Student: An arginine on a loop of this target, bacterial aspartate ammonia-lyase, meets both the backbone and the side chains of a 64-residue minibinder.

The target sequence is: MISKTTLLGAAGEHYVMAQLLTRGLIAALAPQGVPNLDIVVSDIEGRRQFGVQVKSRQNRGSDGGWHMGEKHETIAAPSLFYCFVDFGDIGETVPVCYILPSETVAKVIRETHQAWLSRPGRLGQVRNNSKLRRLVPDYSSAYAPDPPVYALGWLDPYREAWHLLPSPDDASD

The starting binder is: PSFEDYEDDEKVALLLTFLEEKGIDIDIDDVVSDDMEISEVADKLLKIMDDHGLSIEDVEEYIQ

The two are predicted to dock like this:
């Protein structure tokens, strides 16, 4: 079955491909129908290969985050990375990319969902465990009234962190 | 407790679990796209609910 891609999602994939190419990496969109992988990347010498999954947003929401799913709690591999693209105000701002290892993303969304689920909702109700997950810049509300673990600023180390992607120097010569 | 009093993320979680309880299989990738706000996800789930003949009253009973 062919997945439907939004224009924003396609824009994010192409923006990330452009960023990879300008950094001297070979990048290609994954074949149609490949789940959980948008871009296949290699250095020009073919020594290191890795995958990138792209998630995109624009400035419309209250929490500033990206939609994820339960499956992303278990999608983790040393050669798989996420690029979260924040387009900001379309046409007014320069997009910002956050680069994270898939293992980091899996840990964060698992831990933050469990924290949110374990606490009563605003009305004191038991929260419902759905398949929806969120990656957000500030998880304080998921931890209230306890101190947050992933408070505003936790994404800052990953901002434009293209250096986290594998390089030829990391591969055995 | 009234559905309208729930926060948007809690509304989405509630509606997803309610629809699955009613035998309506929701694939997150088909409902949620990168360009949607959480409130818009809730609105889309309400439309799916209505298309299957389920109402807010059914949700309110489920909450009970």
């Amino acid at each position: 079955m062919i997945s439907k891609t939004t224009l924003l999602g396609a824009a994010g994939e192409h923006y990330v491909m452009a960023q990879l190419l300008t950094r001297g990496l070979i990048a290609a969109l994954a074949p149609q129908g490949v789940p959980n992988l948008d871009i296949v990347v290699s250095d020009i010498e073919g020594r290191r290969q890795f995958g990138v999954q792209v998630k995109s947003r624009q400035n419309r929401g209250s929490d500033g985050g990206w939609h994820m799913g339960e499956k992303h709690e278990t999608i983790a591999a040393p050669s798989l990375f996420y690029c979260f693209v924040d387009f900001g105000d379309i046409g007014e701002t320069v997009p910002v990319c956050y680069i994270l290892p898939s293992e980091t993303v899996a840990k964060v969304i698992r831990e933050t969902h469990q924290a949110w689920l374990s606490r009563p909702g605003r009305l004191g109700q038991v929260r419902n465990n759905s398949k929806l997950r969120r990656l957000v810049p500030d998880y304080s509300s998921a931890y209230a009234p306890d101190p947050p673990v992933y408070a505003l600023g936790w994404l800052d180390p990953y901002r434009e962190a293209w250096h986290l992607l594998p390089s030829p120097d990391d591969a055995s010569d | 407790p009234s559905f309208e009093d729930y926060e948007d993320d809690e509304k989405v979680a509630l509606l997803l679990t309610f629809l699955e309880e009613k035998g309506i299989d929701i694939d997150i990738d088909d409902v949620v796209s990168d360009d949607m706000e959480i409130s818009e996800v809730a609105d889309k789930l309400l439309k799916i609910m209505d298309d299957h003949g389920l109402s807010i009253e059914d949700v309110e009973e489920y909450i009970q």

How do they fit together?

Tutor: Every structure and outcome here is a computed prediction, with nothing measured. That arginine, target Arg60, hydrogen-bonds to the backbone of binder Asp35, rests against Glu37 and forms a salt bridge with Glu40. Elsewhere, binder Glu7, Glu10 and Asp29 pair with target Arg122, Arg127 and Lys71 respectively, while the binder's first helix lies along target Asn128 and Ser130.

Student: What happens when the binder takes the mutations D5R, A13V and Y62F?

Tutor: That mutant is a far poorer predicted binder. Originally, the backbone of Asp5 bonds to target Arg122, Ala13 touches target Asn128, and Tyr62 has no lasting contact. The mutant cannot be placed reliably on the target, so there are no new contacts to explain the drop.

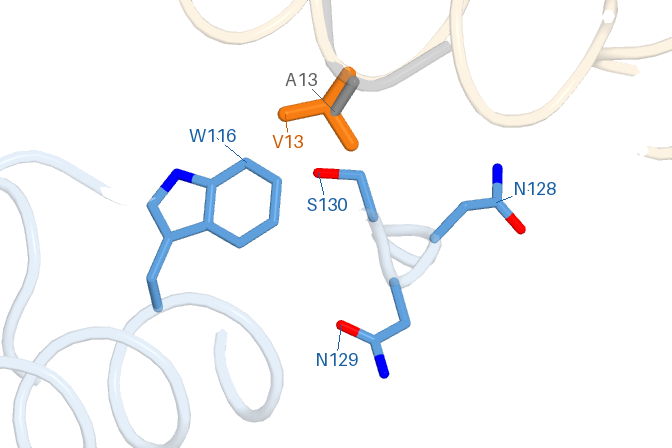
A13V near target Trp116, Asn128 and Ser130, with the old side chain gray, the new one orange and target residues blue. Each close-up shows one of several predicted models, with close polar atoms joined by dashes; some don't hold up in repeat predictions, and the text doesn't count them.

Student: What about E7Q with D34Y?

Tutor: It comes out behind the starting design in the prediction. Gln7 still touches target Arg122 but cannot form the salt bridge. Tyr34 spreads over target Gly9, Lys55 and Ser56, bonding to the backbone of Val54 instead of Ser56. Despite added contacts elsewhere, removing two acids may be costly against such a basic site.

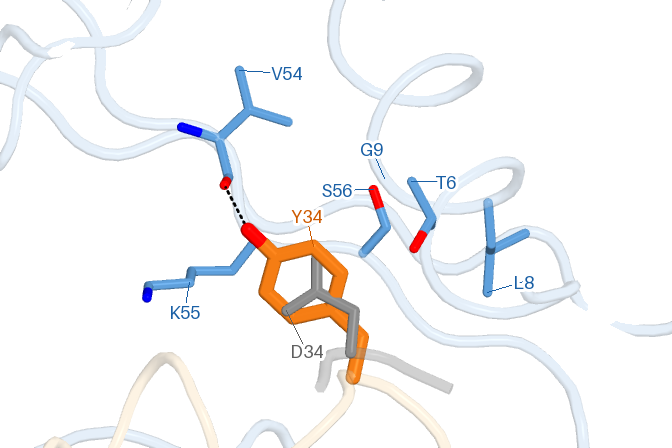
D34Y beside target Gly9, Val54, Lys55 and Ser56.

Student: And E10H, D29T and V41T?

Tutor: Together they are predicted to be very damaging. They remove the acids that pair with target Arg127 and Lys71, whereas Val41 has no steady contact to lose. No dependable binding arrangement emerges, so blaming the missing salt bridges is an inference.

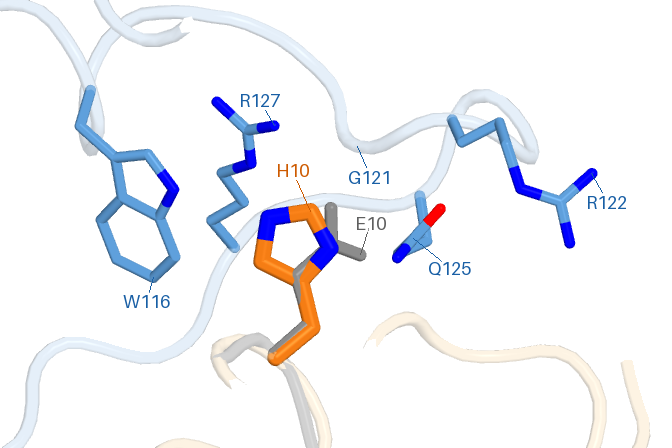
E10H, laid onto the earlier design's pose, near target Arg122, Gln125 and Arg127.

Student: How does L14I with E37K fare?

Tutor: This is expected to be a weaker binder. Leu14 sits against target Asn128, which the differently branched Ile14 only grazes. Lys37 stays against target Arg60, but puts a positive charge where a negative one was. Either change could be responsible.

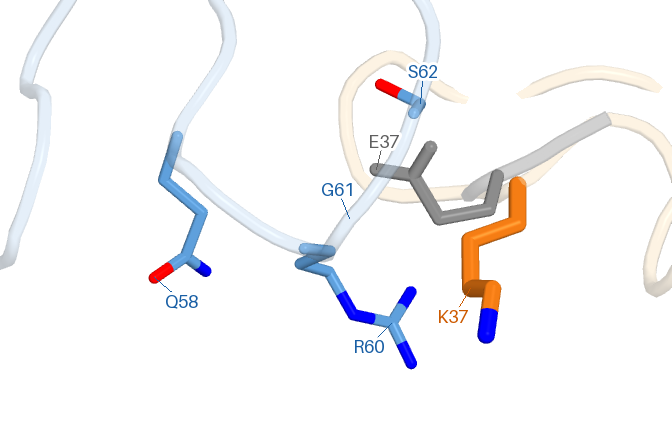
E37K beside target Gln58, Arg60 and Gly61.

Student: Suppose the mutations are E10K and E37R?

Tutor: The mutant falls far behind in the prediction, leaving the starting design as the running best. Glutamates that face target Arg127 and Arg60 both turn positive. Repulsion is a plausible cause, though the modelled complex is too uncertain to show where the new side chains go.

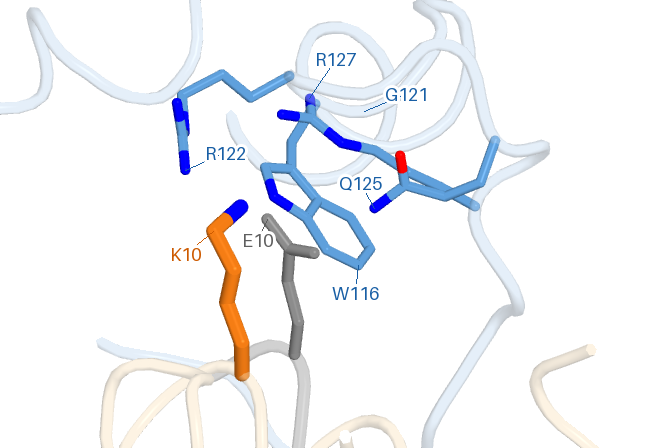
E10K near target Trp116, Arg122 and Arg127.

Student: What do E37L and V41I do?

Tutor: They give a better predicted binder, which becomes the running best. Leu37 keeps the contact with target Arg60, whose side chain offers a hydrocarbon stretch as well as a charge. In the second helix, Ile41 reaches target His67, which the shorter valine does not hold. Binder Glu10 also gains a hydrogen bond to the backbone of target Arg122. Fuller nonpolar packing may be the benefit, but neither mutation is tested alone.

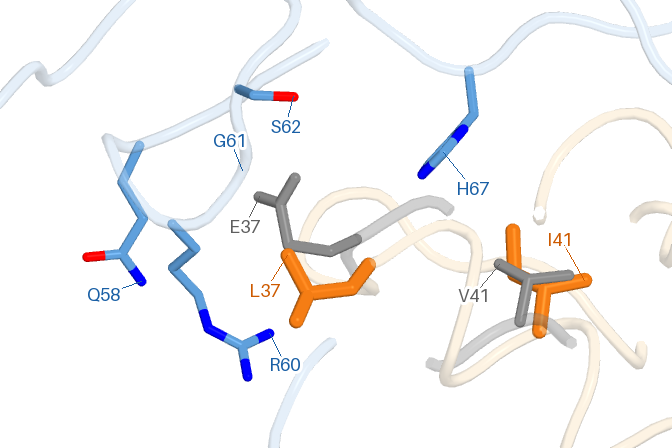
E37L and V41I with target Arg60, Gly61 and His67.

Student: From there, what about D29S and L37F?

Tutor: That pair is predicted to be severely damaging. Ser29 gives up the salt bridge to target Lys71 and finds no steady replacement. Phe37 covers target Gly61 as well as Arg60, but binder Ile38 leaves target Arg134, and Glu10 loses its new hydrogen bond. The missing charge, the bulky ring or both may unsettle the fit.

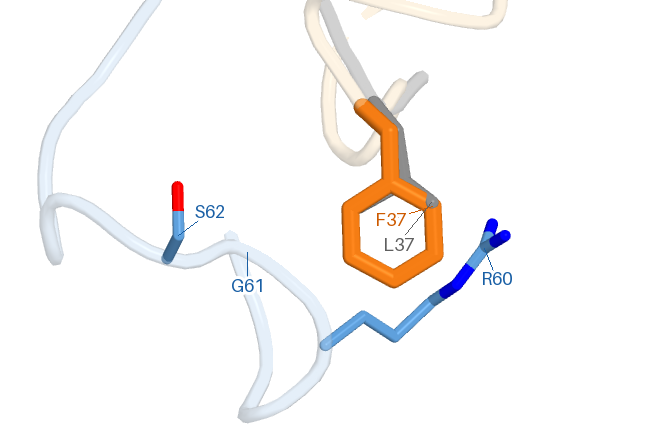
L37F beside target Arg60, Gly61 and Ser62.

Student: And A13R with L14T?

Tutor: Weaker binding is expected. Unlike the small alanine, Arg13 extends to target Trp116, Ser130 and Leu132, bonding to the leucine's backbone, but it also approaches the positive Arg133. Thr14 trades leucine's packing against target Asn128 for a hydrogen bond. Repulsion or lost packing may outweigh these additions.

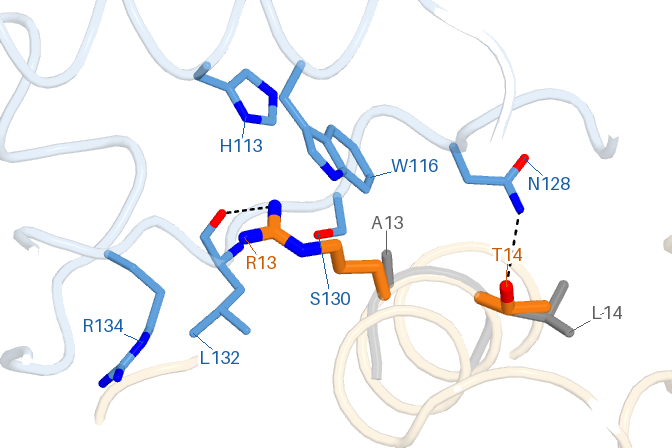
A13R and L14T among target Trp116, Asn128, Ser130 and Leu132.

Student: How about P1L and L14K?

Tutor: This mutant is a poorer predicted binder. Leu1 adds target Gln125 to proline's contact with Leu123, and Lys14 both touches and hydrogen-bonds to target Asn128. However, binder Leu16 leaves target Ser130, and binder Glu10 loses its bond to the Arg122 backbone, suggesting that the first helix sits differently.

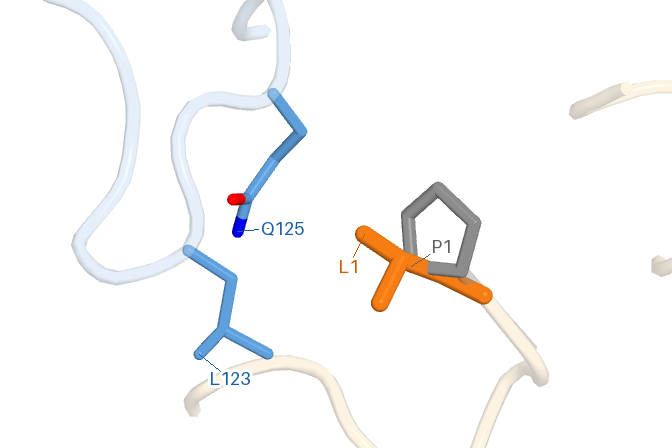
P1L beside target Leu123 and Gln125.

Student: What comes of A13D and D27E?

Tutor: The mutant comes out ahead in the prediction, and both mutations are carried forward. Where alanine simply touches target Asn128, Asp13 also meets Trp116 and hydrogen-bonds to Ser130, whose hydroxyl is a natural partner for a carboxylate. Binder position 27 has no regular partner either way, so Asp13 is the likelier contributor, though it is not isolated. The gain comes despite binder Glu10 losing its salt bridge with target Arg127.

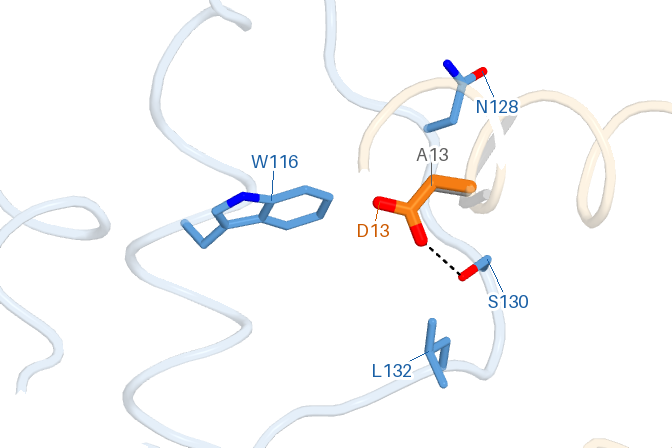
A13D among target Trp116, Asn128, Ser130 and Leu132.

Student: What about T17V, D35G and I38F together?

Tutor: They are predicted to be advantageous, making this the running best. Val17 loses threonine's hydrogen bond but still lies along target Asn128, Asn129 and Ser130. Gly35 gives up contacts with target Leu8 and Gln58 and a salt bridge with Arg60, yet its backbone still bonds to that arginine. Phe38 reaches beyond target His67 to Leu132 and Arg134. The broad ring may repay the lost polar contacts, but the credit belongs to the set.

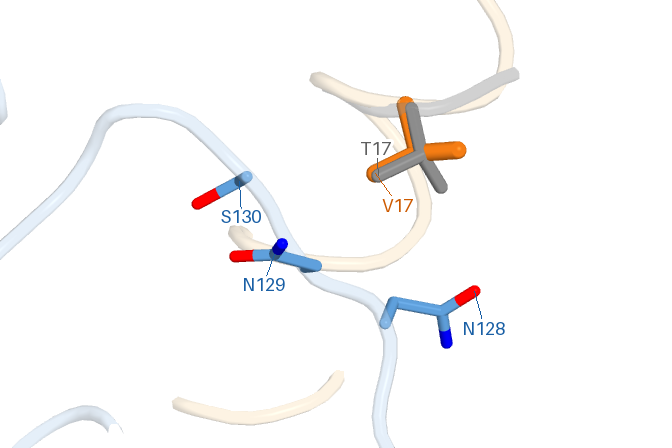
T17V alongside target Asn128, Asn129 and Ser130.

Student: And D13A, F38I and E40D?

Tutor: The result is a poorer predicted binder. Ala13 cannot keep the hydrogen bond to target Ser130, and Ile38 holds target Arg134 but lets go of His67 and Leu132. Asp40 preserves the salt bridge with target Arg60. This fits the idea that Asp13 or Phe38 helps, without separating them.

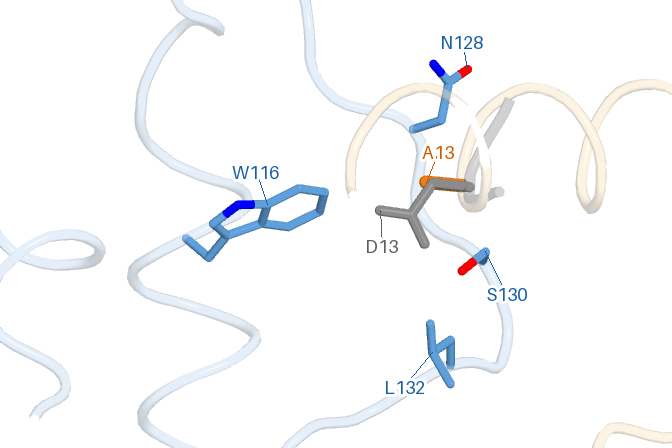
D13A near target Trp116, Asn128 and Ser130.

Student: How do I28M and D34N compare with the running best?

Tutor: They come out behind in the prediction. Met28 touches target Lys131 and Leu132 just as isoleucine does. Asn34 retains the bond to the backbone of target Ser56 but loses touch with Lys55, perhaps because a neutral amide is less drawn to lysine. Binder Val17 also slips off target Asn129.

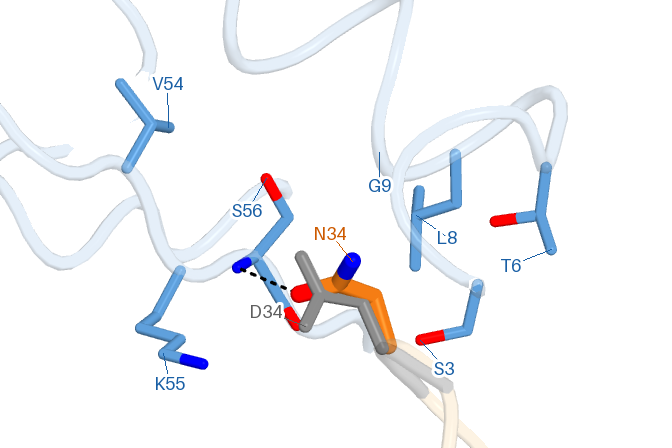
D34N beside target Gly9, Lys55 and Ser56.

Student: What about E7T and L37M?

Tutor: These are predicted to be tolerated, with about the same result, so the running best stays. Met37 takes over leucine's place against target Arg60. Thr7 only brushes target Arg122, and binder Tyr6 leaves target Leu123 and Gln125, while the backbone of binder Asp5 gains a bond to Arg122. This end of the binder seems to have some freedom.

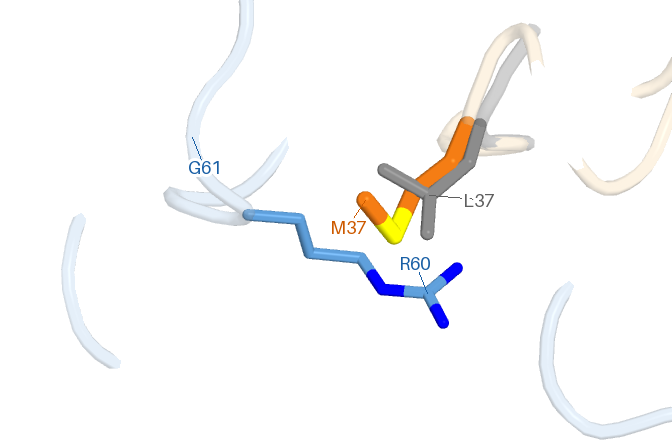
L37M beside target Arg60 and Gly61.

Student: And P1A with E10R?

Tutor: That is expected to be a weaker binder. Ala1 loses proline's contact with target Leu123. In the running best, Glu10 forms a salt bridge with target Arg122 and hydrogen-bonds to its backbone and to Gln125. Arg10 instead lies against target Trp116, close to the positive Arg127, which again suggests a charge mismatch.

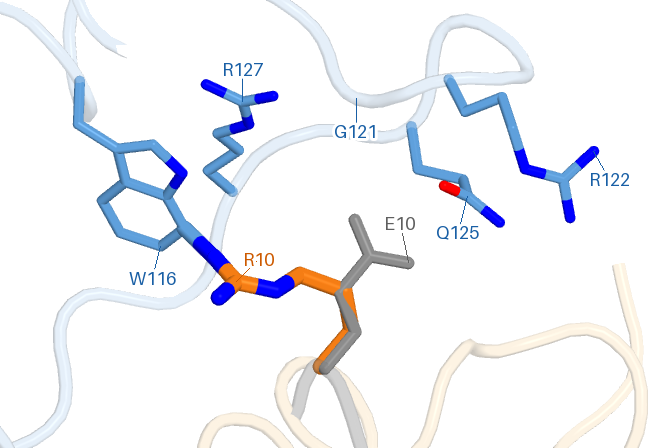
E10R among target Trp116, Arg122, Gln125 and Arg127.

Student: What happens with L37Y, F38L and E40K?

Tutor: The combination is predicted to be damaging. Tyr37 adds a hydrogen bond to target Arg60, but Lys40 forfeits the salt bridge to that same residue. Leu38 keeps only target His67, losing Leu132 and Arg134. The new bond apparently cannot make up for the lost pairing and coverage.

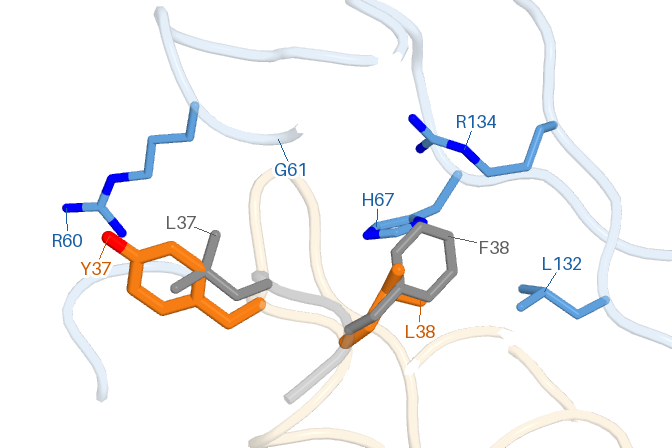
F38L and L37Y with target Arg60, His67, Leu132 and Arg134.

Student: How about D5L, L14S and E40D?

Tutor: In the prediction, this mutant comes out behind. Asp5 hardly reaches target Leu123, whereas Leu5 bonds through its backbone to target Arg122. Asp40 still pairs with target Arg60. Ser14 replaces packing against target Asn128 with a hydrogen bond, as threonine does. Leucine's shape may matter there, although every replacement comes with other mutations.

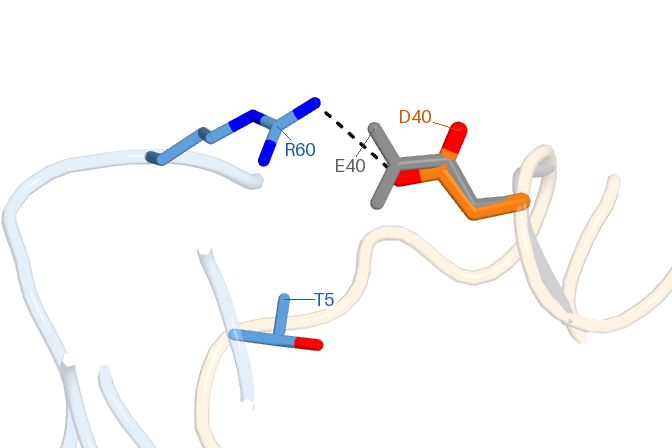
E40D with target Thr5 and Arg60.

Student: And L37M with F38D?

Tutor: It comes out about level in the prediction, and the running best is unchanged. Met37 again rests against target Arg60. Asp38 exchanges the ring's packing for a hydrogen bond to target His67 and a salt bridge with Arg134, while binder Met36 loses its backbone bond to His67. This patch seems to accept either an aromatic surface or a complementary charge.

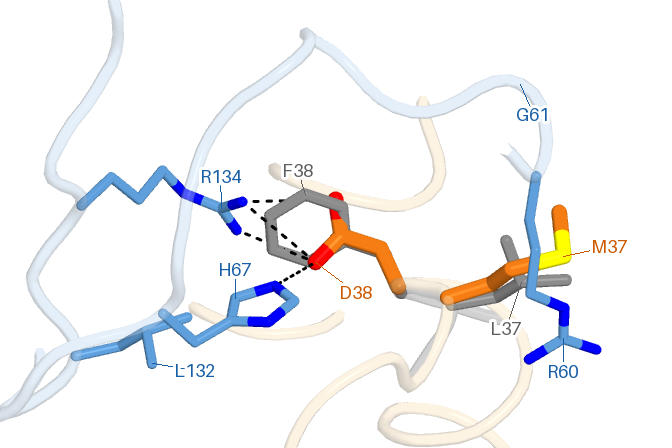
F38D and L37M with target Arg60, His67, Leu132 and Arg134.

Student: Which design is best overall?

Tutor: The one carrying A13D, T17V, D27E, D35G, E37L, I38F and V41I. It is a far better predicted binder than the start, with a confidently modelled interface.

Its sequence is: PSFEDYEDDEKVDLLLVFLEEKGIDIEIDDVVSDGMLFSEIADKLLKIMDDHGLSIEDVEEYIQ

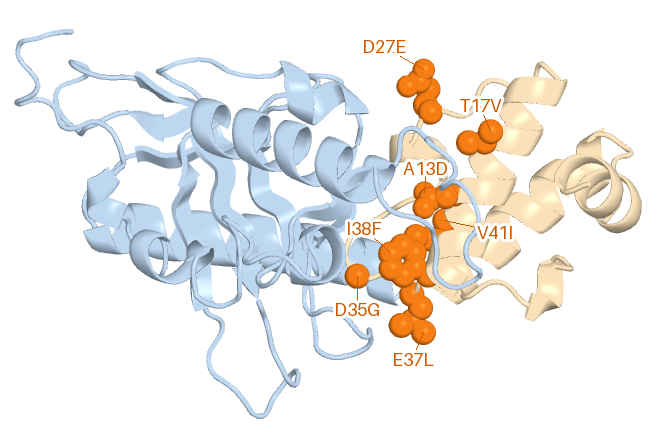
The whole final complex, with the target pale blue, the binder pale orange and side chains that differ from the start as orange spheres.

Student: So what does this target want from a binder?

Tutor: The predictions favor acids facing its basic residues, with fitted nonpolar packing between them, although grouped mutations leave each individual preference an inference. On the binder, that means Glu10 for target Arg122, Asp29 for Lys71, Asp34 beside Lys55 and Ser56, Glu40 for Arg60, and Asp13 as a hydrogen-bond partner for Ser130.

For packing, they favor binder Leu14 and Val17 along the target's Asn128 loop, leucine or methionine at 37 against target Arg60, and Ile41 against target His67. Binder position 38 suits a side chain that engages both target His67 and Arg134, as phenylalanine and aspartate do.

They disfavor positive side chains at binder positions 10, 13, 37 and 40, removing the acids at 29 and 34, and trading Leu14 for a polar residue, even one that adds a hydrogen bond.